Student: The target is dihydrofolate reductase from Bacteroidota.

Target sequence: MIVAAAENDAIGKDNKLIWHLSDDLKRFKNLTNGHHIIMGRKTFESFPKPLPNRTHVVITRQDNYKVPEGVIVVNSLEDAIDASKKDLNPFIIGGGEIYKQALLVANKIELTRVHDSFEADTFFPKIDASIWEETSNVSHSRDEKHDYDFSFLTYIRK

Starting minibinder: PSKEVLRMIKEVVKRLAKEYGDSPDVEYEAYPVKGHPDLWWLVYKGDDGTVRMFIVDKDGNAYEV

Predicted starting complex, target first:
């Protein structure tokens, strides 16, 4: 799983990103490039075009959902994982309902923690420390290109 | 998008074309980022058909996605 969440676990409001962090975009590209990215319909529709060098797996229950060539459409997270099974490192990229399901089955969480709190209508679930071990924590101070302090965290399922 | 935004995007594309060795009239598309009036998607189609995508901010910085 790959996600950016605030201190209050906020991930979105009104189907919009709440913040912009350029180093988080670079990290997202570096981690996901060449891999399957599993997402809900709303996350897919937030892109003007499919992202280069990634295989998109879109979860929707809509019949005859039309997608560009090379995009995989499935009806469940289980089917999305099965469609990605030849990939050694597929990523679940959201949104909120997909993340909730993914916490039951994912092996790794790549988390960007934004060190502020925001009003939101969509939240990332709490990460249970009895299940998940933090294996990496790299802090970044705000600067001219970043409006917030943030950290890159990695969690592995125990 | 304002005339200033379109001008800024053209300057970003020209800079990227020079960096990648593409012609200055390389094909591109720009889209607003929903919920972020100061951010744009840039879809850059290089002369060899390679597609790159960027987020461009109001200062003309481009971040490849």
């Amino acid at each position: 799983m790959i996600v950016a969440a605030a201190e209050n676990d906020a991930i979105g409001k009104d189907n919009k990103l709440i913040w912009h962090l350029s180093d988080d975009l670079k990290r997202f590209k570096n981690l996901t490039n060449g891999h399957h990215i599993i997402m809900g319909r709303k996350t897919f529709e937030s892109f003007p075009k499919p992202l280069p060098n990634r295989t998109h797996v879109v979860i929707t229950r809509q019949d005859n959902y039309k997608v560009p060539e090379g995009v995989i459409v499935v009806n469940s997270l289980e089917d999305a994982i099965d469609a990605s099974k030849k990939d050694l490192n597929p990523f679940i990229i959201g949104g909120g309902e997909i993340y909730k399901q993914a916490l039951l089955v994912a092996n790794k969480i790549e988390l960007t923690r934004v060190h502020d709190s925001f009003e939101a209508d969509t939240f990332f679930p709490k990460i249970d420390a009895s299940i998940w071990e933090e294996t990496s924590n790299v802090s970044h101070s705000r600067d001219e290109k970043h409006d917030y302090d943030f950290s890159f965290l990695t969690y592995i399922r125990k | 998008p304002s005339k200033e935004v379109l001008r800024m995007i053209k300057e970003v594309v020209k800079r990227l074309a020079k960096e990648y060795g593409d012609s200055p009239d390389v094909e591109y598309e720009a889209y607003p980022v929903k919920g972020h009036p100061d951010l744009w998607w840039l879809v850059y189609k290089g002369d060899d058909g390679t597609v790159r995508m960027f987020i461009v901010d109001k200062d003309g910085n481009a971040y490849e996605v």

Tutor: Every structure and binding outcome here is a computed prediction, with no assay behind it.

Student: The first trial makes G35D and E64Y. Binder Gly35 grazes target Lys16, and binder Glu64 forms a salt bridge with target Lys29. What is predicted for complex formation?

Tutor: It is predicted to be disfavoured, so the starting design remains the template. No reliable binding pose emerges. Losing the charge pairing may hurt, but so might replacing a flexible loop glycine.

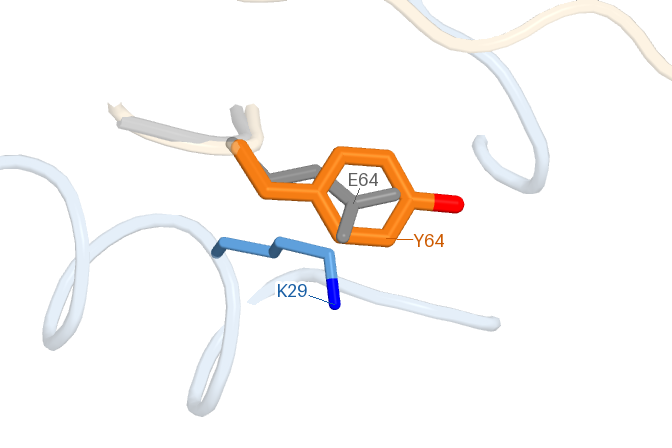
E64Y near target Lys29, with old side chains gray, new ones orange and target residues blue. Here and below, any dashes link polar atoms that lie close in one sampled model; the description keeps to bonds found in a majority of the models.

Student: Next come E27K, H36R, V51E and Y63T. Binder Glu27 has no steady contact, and Val51 grazes target Pro52. His36 lies against target Leu17 and Trp19, hydrogen-bonding to the Leu17 backbone, while Tyr63 meets target His20 and Ser22. Which way does predicted affinity shift?

Tutor: Upward, and this becomes the template. Thr63 hydrogen-bonds to target Ser22 and rests against target Leu25 and Lys26. Its small hydroxyl-bearing side chain may suit that helix, though no mutation is isolated. Arg36 and Glu51 touch only lightly, and Lys27 stays clear.

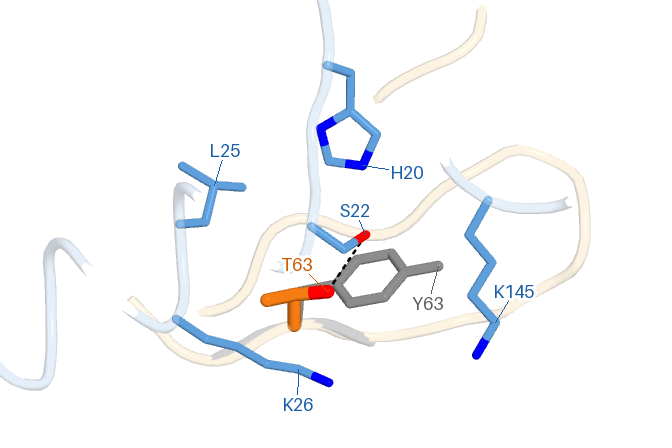
Y63T with target His20, Ser22, Leu25, Lys26 and Lys145.

Student: Take M53F and E64D. Binder Met53 covers target Pro48, Lys49, Leu51 and Pro52, and Glu64 pairs with target Lys29. Is the prediction beneficial, detrimental or neutral?

Tutor: Detrimental. Asp64 keeps the salt bridge, while Phe53 trades target Pro48 for Pro50. Binder Lys45 also comes near target Lys49, and those like charges may repel.

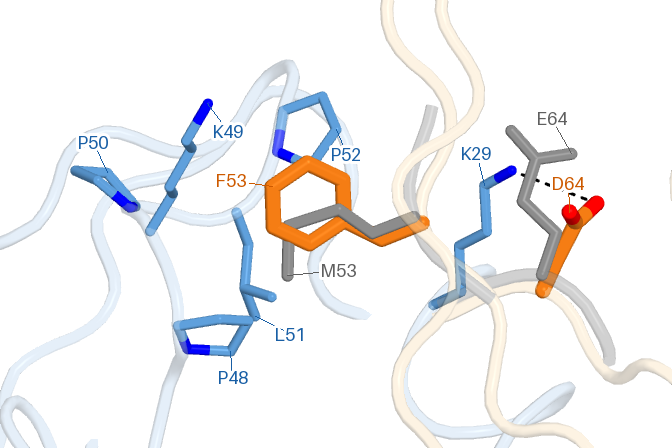
M53F and E64D with target Lys29 and the Pro48–Pro52 loop.

Student: What about Y31R, R36Q, M53E and V65L? Binder Tyr31 contacts target Pro48, Arg36 skims the target's Leu17–His20 loop, and Met53 covers its Pro48–Pro52 loop. Val65 touches target Leu25 and makes a backbone hydrogen bond to target Arg54. Would the modelled grip tighten or loosen?

Tutor: Loosen greatly. Gln36 gains hydrogen bonds to the target backbone and Leu65 adds target Leu51, but Glu53 loses target Pro48 and Leu51, and binder Glu29 loses its salt bridge. Putting charges at 31 and 53, against a largely nonpolar loop, may be costly.

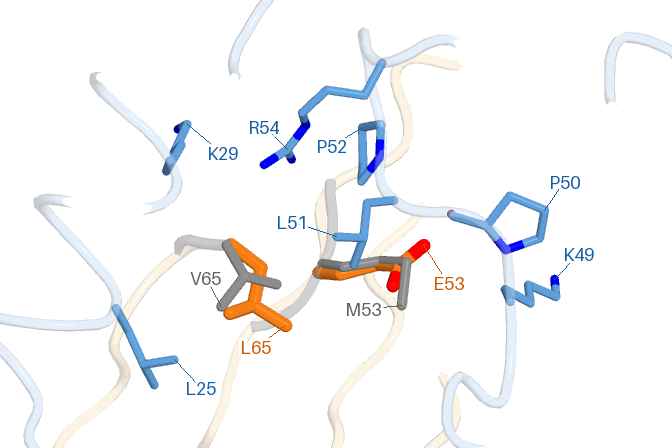
V65L and M53E with target Leu25, Lys29, Lys49–Pro52 and Arg54.

Student: Now E29L, K34L, M53W and I55M. Binder Glu29 pairs with target Lys49, Lys34 brushes target Asp14–Leu17, Met53 covers the target's proline-rich loop, and Ile55 sits against target His20 and Leu25. Would predicted binding suffer?

Tutor: Yes, severely, and no dependable pose remains. Tryptophan may be too bulky at 53, but the cause cannot be pinned down.

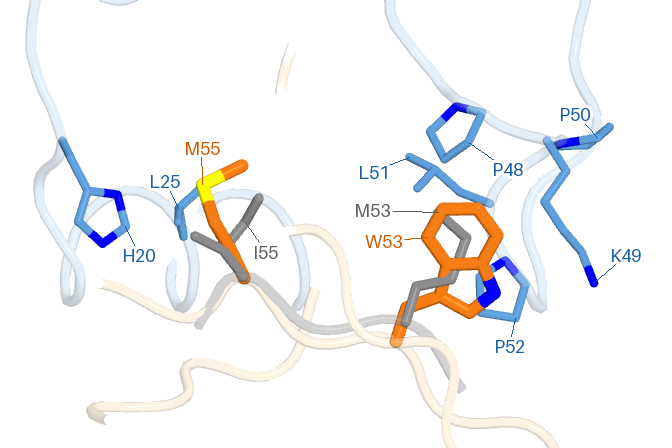
M53W and I55M with target His20, Leu25 and Pro48–Pro52.

Student: Consider E29D, R52Y, I55D and E64R. Binder Glu29 and Glu64 pair with target Lys49 and Lys29, Arg52 grazes target Pro52, and Ile55 meets target His20 and Leu25. Is this variant predicted to bind more strongly?

Tutor: No, far more weakly, with its placement uncertain. Plausibly, Asp55 puts a charge where a nonpolar side chain fits, and Arg64 repels target Lys29.

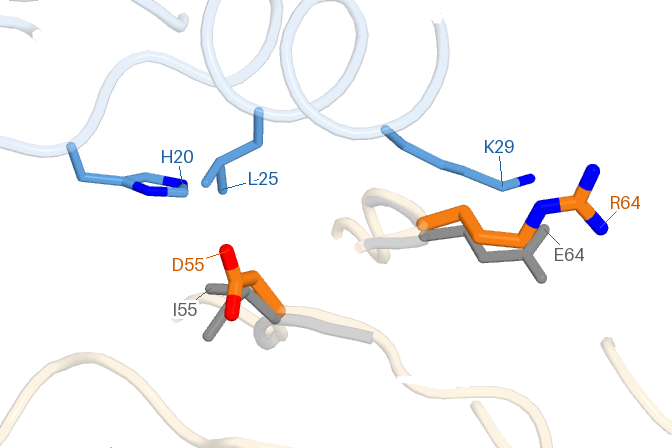
E64R and I55D, laid onto the template's pose, with target His20, Leu25 and Lys29.

Student: Then Y31L, L39M, I55A and E64L. Binder Tyr31 touches target Pro48, Leu39 and Ile55 share target His20, and Glu64 pairs with target Lys29. How is complex formation expected to fare?

Tutor: It is expected to be strongly disfavoured, with no trustworthy pose. Smaller side chains at 31 and 55 probably leave gaps, and Leu64 cannot form a salt bridge.

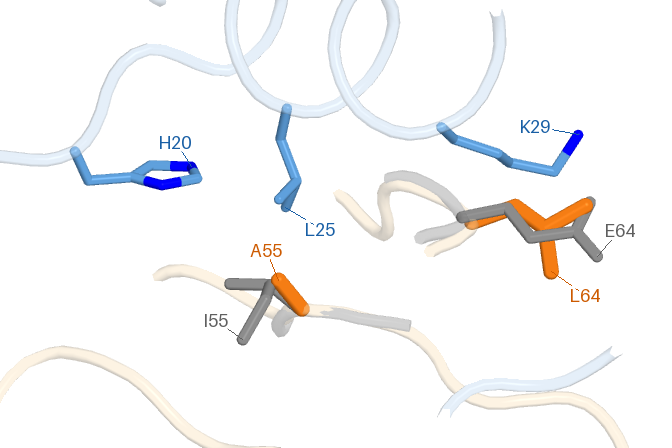
E64L and I55A with target His20, Leu25 and Lys29.

Student: Try E29R and R36I. Binder Glu29 pairs with target Lys49, and Arg36 skims target Leu17–His20. Where does predicted affinity move?

Tutor: Neither direction appreciably, so the template stays. Arg29 makes no steady contact, but binder Glu51 takes over the salt bridge, and Ile36 settles against the loop. Binder Thr63 loses its hydrogen bond. Gains and losses may cancel.

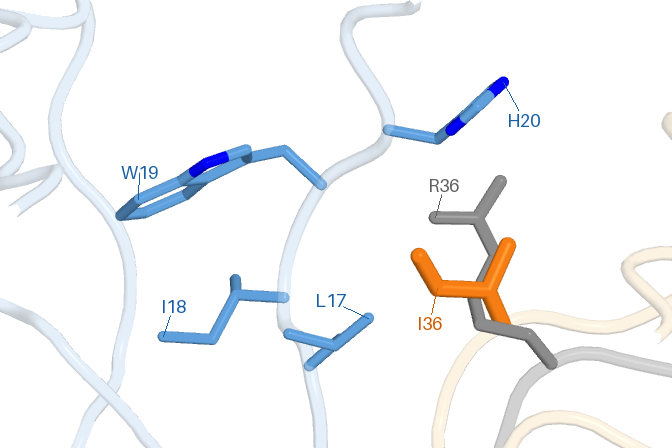
R36I with target Leu17, Ile18, Trp19 and His20.

Student: Next are E29T, V33Q, L39R and E64V. Binder Val33 and Leu39 contact target Leu17 and His20 respectively, and both glutamates pair with target lysines. Which label does the prediction earn?

Tutor: Highly detrimental, and the binder has no settled pose. Removing both salt bridges while making nonpolar contacts polar probably takes away too much.

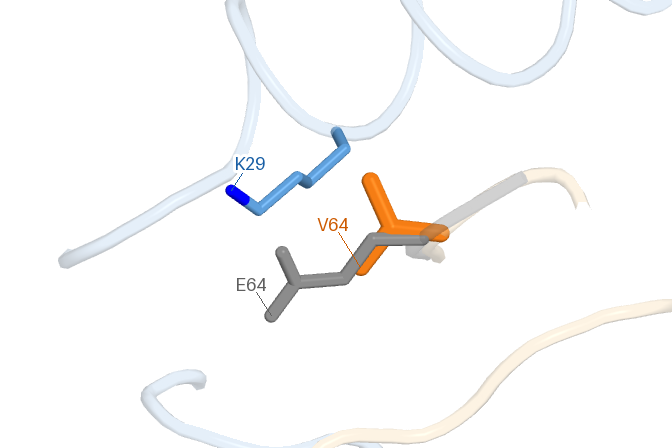
E64V near target Lys29.

Student: How about A30P and V43F? Binder Ala30 has no steady contact, and Val43 only grazes target Pro48 and Lys49. Is the predicted grip tighter or looser?

Tutor: Tighter, and both mutations enter the template. Phe43 lies against target Lys49, perhaps using its ring to cover the lysine's hydrocarbon stem. Binder Tyr31 now reaches that lysine too, while Met53 keeps only target Pro52. Pro30 makes no steady contact, though it could reshape its strand.

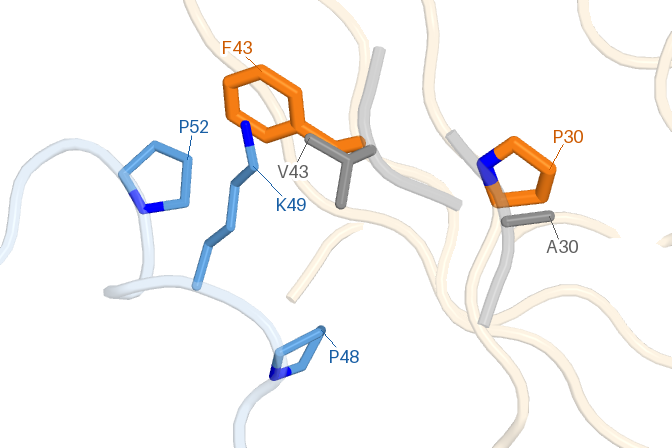
V43F and A30P with target Pro48, Lys49 and Pro52.

Student: Take E51H and V65W. Binder Glu51 now rests on target Pro52, and Val65 nestles among target Leu25, Phe28 and Leu51. Does binding suffer in the model?

Tutor: Yes, badly. His51 keeps the proline contact, while Trp65 keeps the backbone bond to target Arg54 but loses target Leu51. Its ring may be too large for this site.

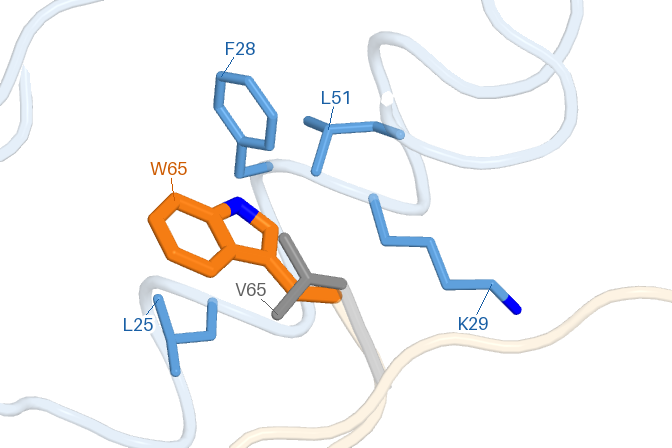
V65W with target Leu25, Phe28, Lys29 and Leu51.

Student: Now P1M and V65I. Binder Pro1 has no steady contact, and Val65 touches target Leu25, Phe28 and Leu51. Is stronger binding predicted?

Tutor: Yes, it appears stronger, giving a new template. Ile65 retains only target Phe28 and the backbone bond to target Arg54, and Met1 stays clear. The contacts do not explain the gain.

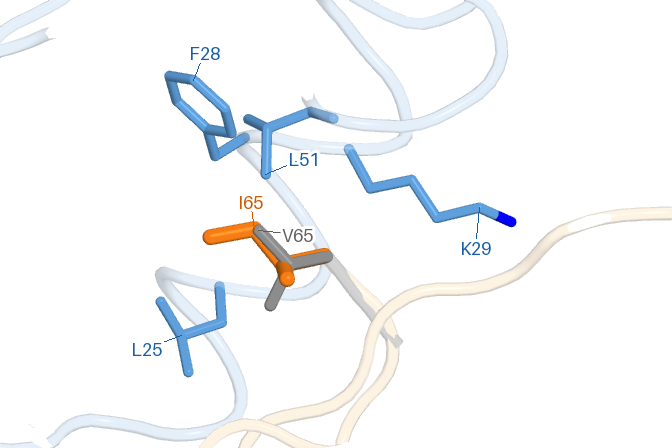
V65I with target Leu25, Phe28, Lys29 and Leu51.

Student: Consider Y31R, R36G, E51D and E64A. Binder Tyr31 contacts target Pro48 and Lys49, Arg36 skims target Leu17–His20, Glu51 touches target Pro52, and Glu64 pairs with target Lys29. What happens to predicted complex formation?

Tutor: It is heavily disfavoured. Arg31 brings positive charge near target Lys49, Gly36 loses contact, Asp51 scarcely reaches the proline, and Ala64 has no salt bridge. Repulsion and lost contacts probably add up.

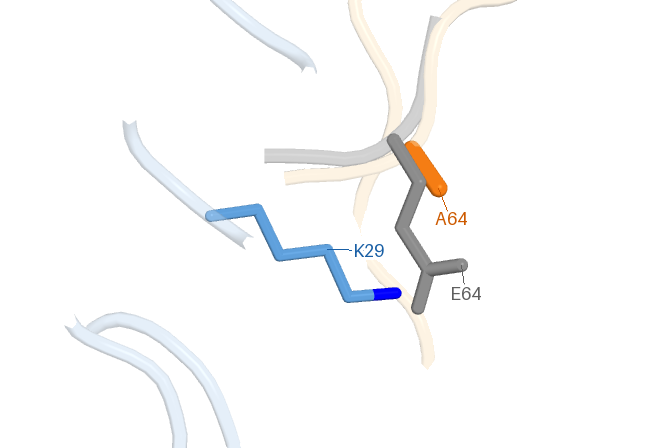
E64A near target Lys29.

Student: What of L39A and R52L? Binder Leu39 leans on target His20, and Arg52 grazes target Pro52. Does predicted affinity rise or fall?

Tutor: It likely drops. Leu52 still only grazes, while Ala39 loses the histidine and binder Val33 loses target Leu17. Alanine is probably too short to support this edge.

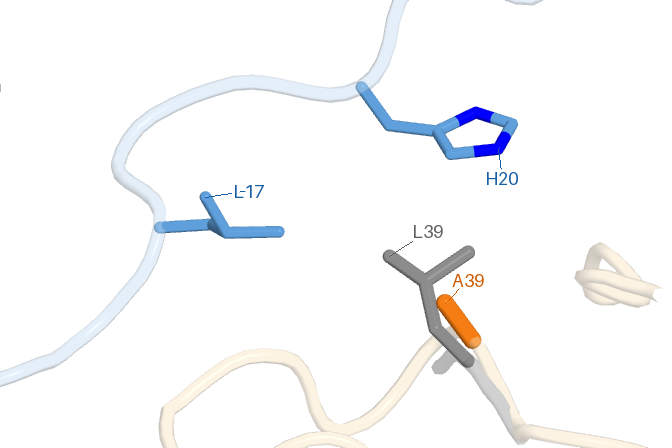
L39A with target Leu17 and His20.

Student: Then V33L, R36T, F43W and I65W. Binder Val33, Phe43 and Ile65 contact target Leu17, Lys49 and Phe28 respectively, and Arg36 skims target Leu17–His20. Is that predicted to be beneficial, detrimental or neutral?

Tutor: Very detrimental. The enlarged side chains keep their partners, Trp65 adds target Leu25, and Thr36 touches lightly. Crowding is possible, but the contacts show no clear cause.

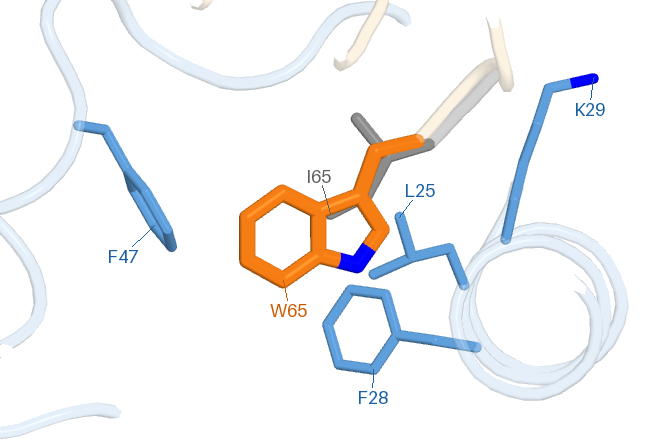
I65W with target Leu25, Phe28, Lys29 and Phe47.

Student: Try R36Y and I65V. Binder Arg36 skims target Leu17–His20, and Ile65 rests on target Phe28. Would the computed grip tighten or loosen?

Tutor: Loosen. Yet Tyr36 hydrogen-bonds to the backbone of target Leu17, Ile18 and Trp19, and Val65 regains target Leu25 and Leu51, although binder Val33 loses target Leu17. Together with the earlier V65I trial, this hints that isoleucine suits position 65 better.

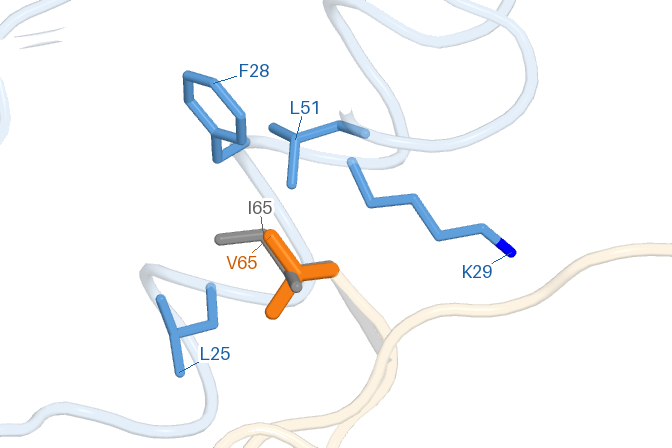
I65V with target Leu25, Phe28, Lys29 and Leu51.

Student: Next, R52M and I55Y. Binder Arg52 grazes target Pro52, and Ile55 meets target His20 and Leu25. Is binding expected to suffer?

Tutor: Yes, it is expected to weaken. Met52 still just grazes, and Tyr55 extends to target Leu17. The ring may fit less comfortably than isoleucine, or the binder may miss Arg52.

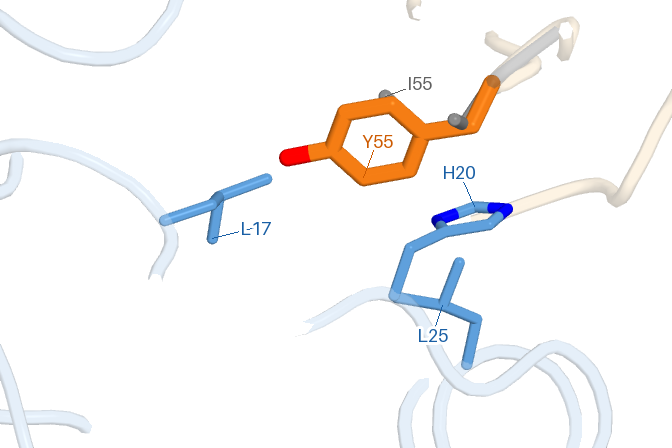
I55Y with target Leu17, His20 and Leu25.

Student: Take F43I and M53I. Binder Phe43 lies on target Lys49, and Met53 touches target Pro52. Is this variant predicted to bind more strongly?

Tutor: No, it appears weaker. Ile43 keeps the lysine, Ile53 adds target Lys49 and Leu51, and the salt bridge passes from binder Glu29 to Glu51. Binder Val33 and Glu51 lose their packing contacts, so the branched side chains may shift the fit unfavourably.

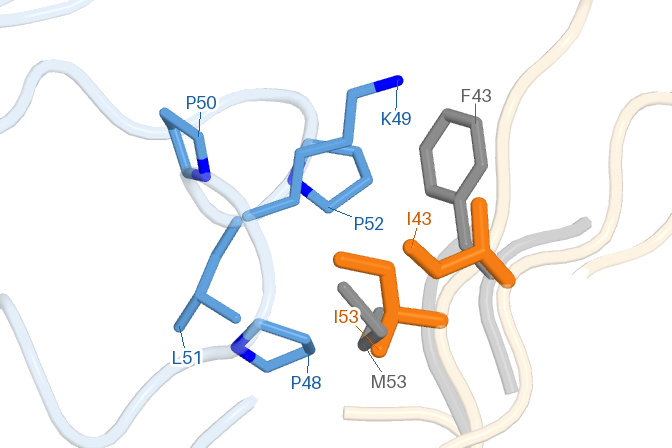
M53I and F43I with target Pro48–Pro52.

Student: Which design comes out best overall?

Tutor: The template carrying P1M, E27K, A30P, H36R, V43F, V51E, Y63T and V65I. It is predicted to bind far better than the start, with a confidently modelled interface.

Final sequence: MSKEVLRMIKEVVKRLAKEYGDSPDVKYEPYPVKGRPDLWWLFYKGDDGTERMFIVDKDGNATEI

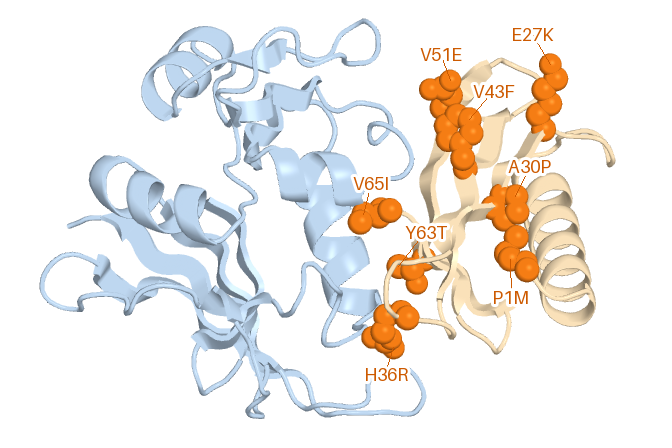
The final complex, with the target pale blue, the binder pale orange and changed side chains as orange spheres.

Student: So what does this target want from a binder?

Tutor: The predictions favour a mostly nonpolar sheet face edged with acidic residues, though mutations always came in groups, so individual roles are inferred. Binder Tyr31, Trp41 (never varied) and Phe43 lay rings against target Phe47–Lys49, with Met53 and Glu51 on target Pro52. Medium aliphatic side chains suit binder positions 33, 39 and 55, facing target Leu17, His20 and Leu25. Thr63 offers a hydroxyl to target Ser22, and Ile65 meets target Phe28 while its backbone bonds to target Arg54.

Binder Glu64 pairs with target Lys29, and every variant replacing it fares worse. Glu29 pairs with target Lys49 but seems more replaceable when Glu51 can step in.

The predictions discourage positive charge at binder positions 31 and 64, charges at 53 and 55, alanine at 39 or 55, and tryptophan at 65. They also caution against chasing extra contacts, since variants with added hydrogen bonds at 36 still fare worse.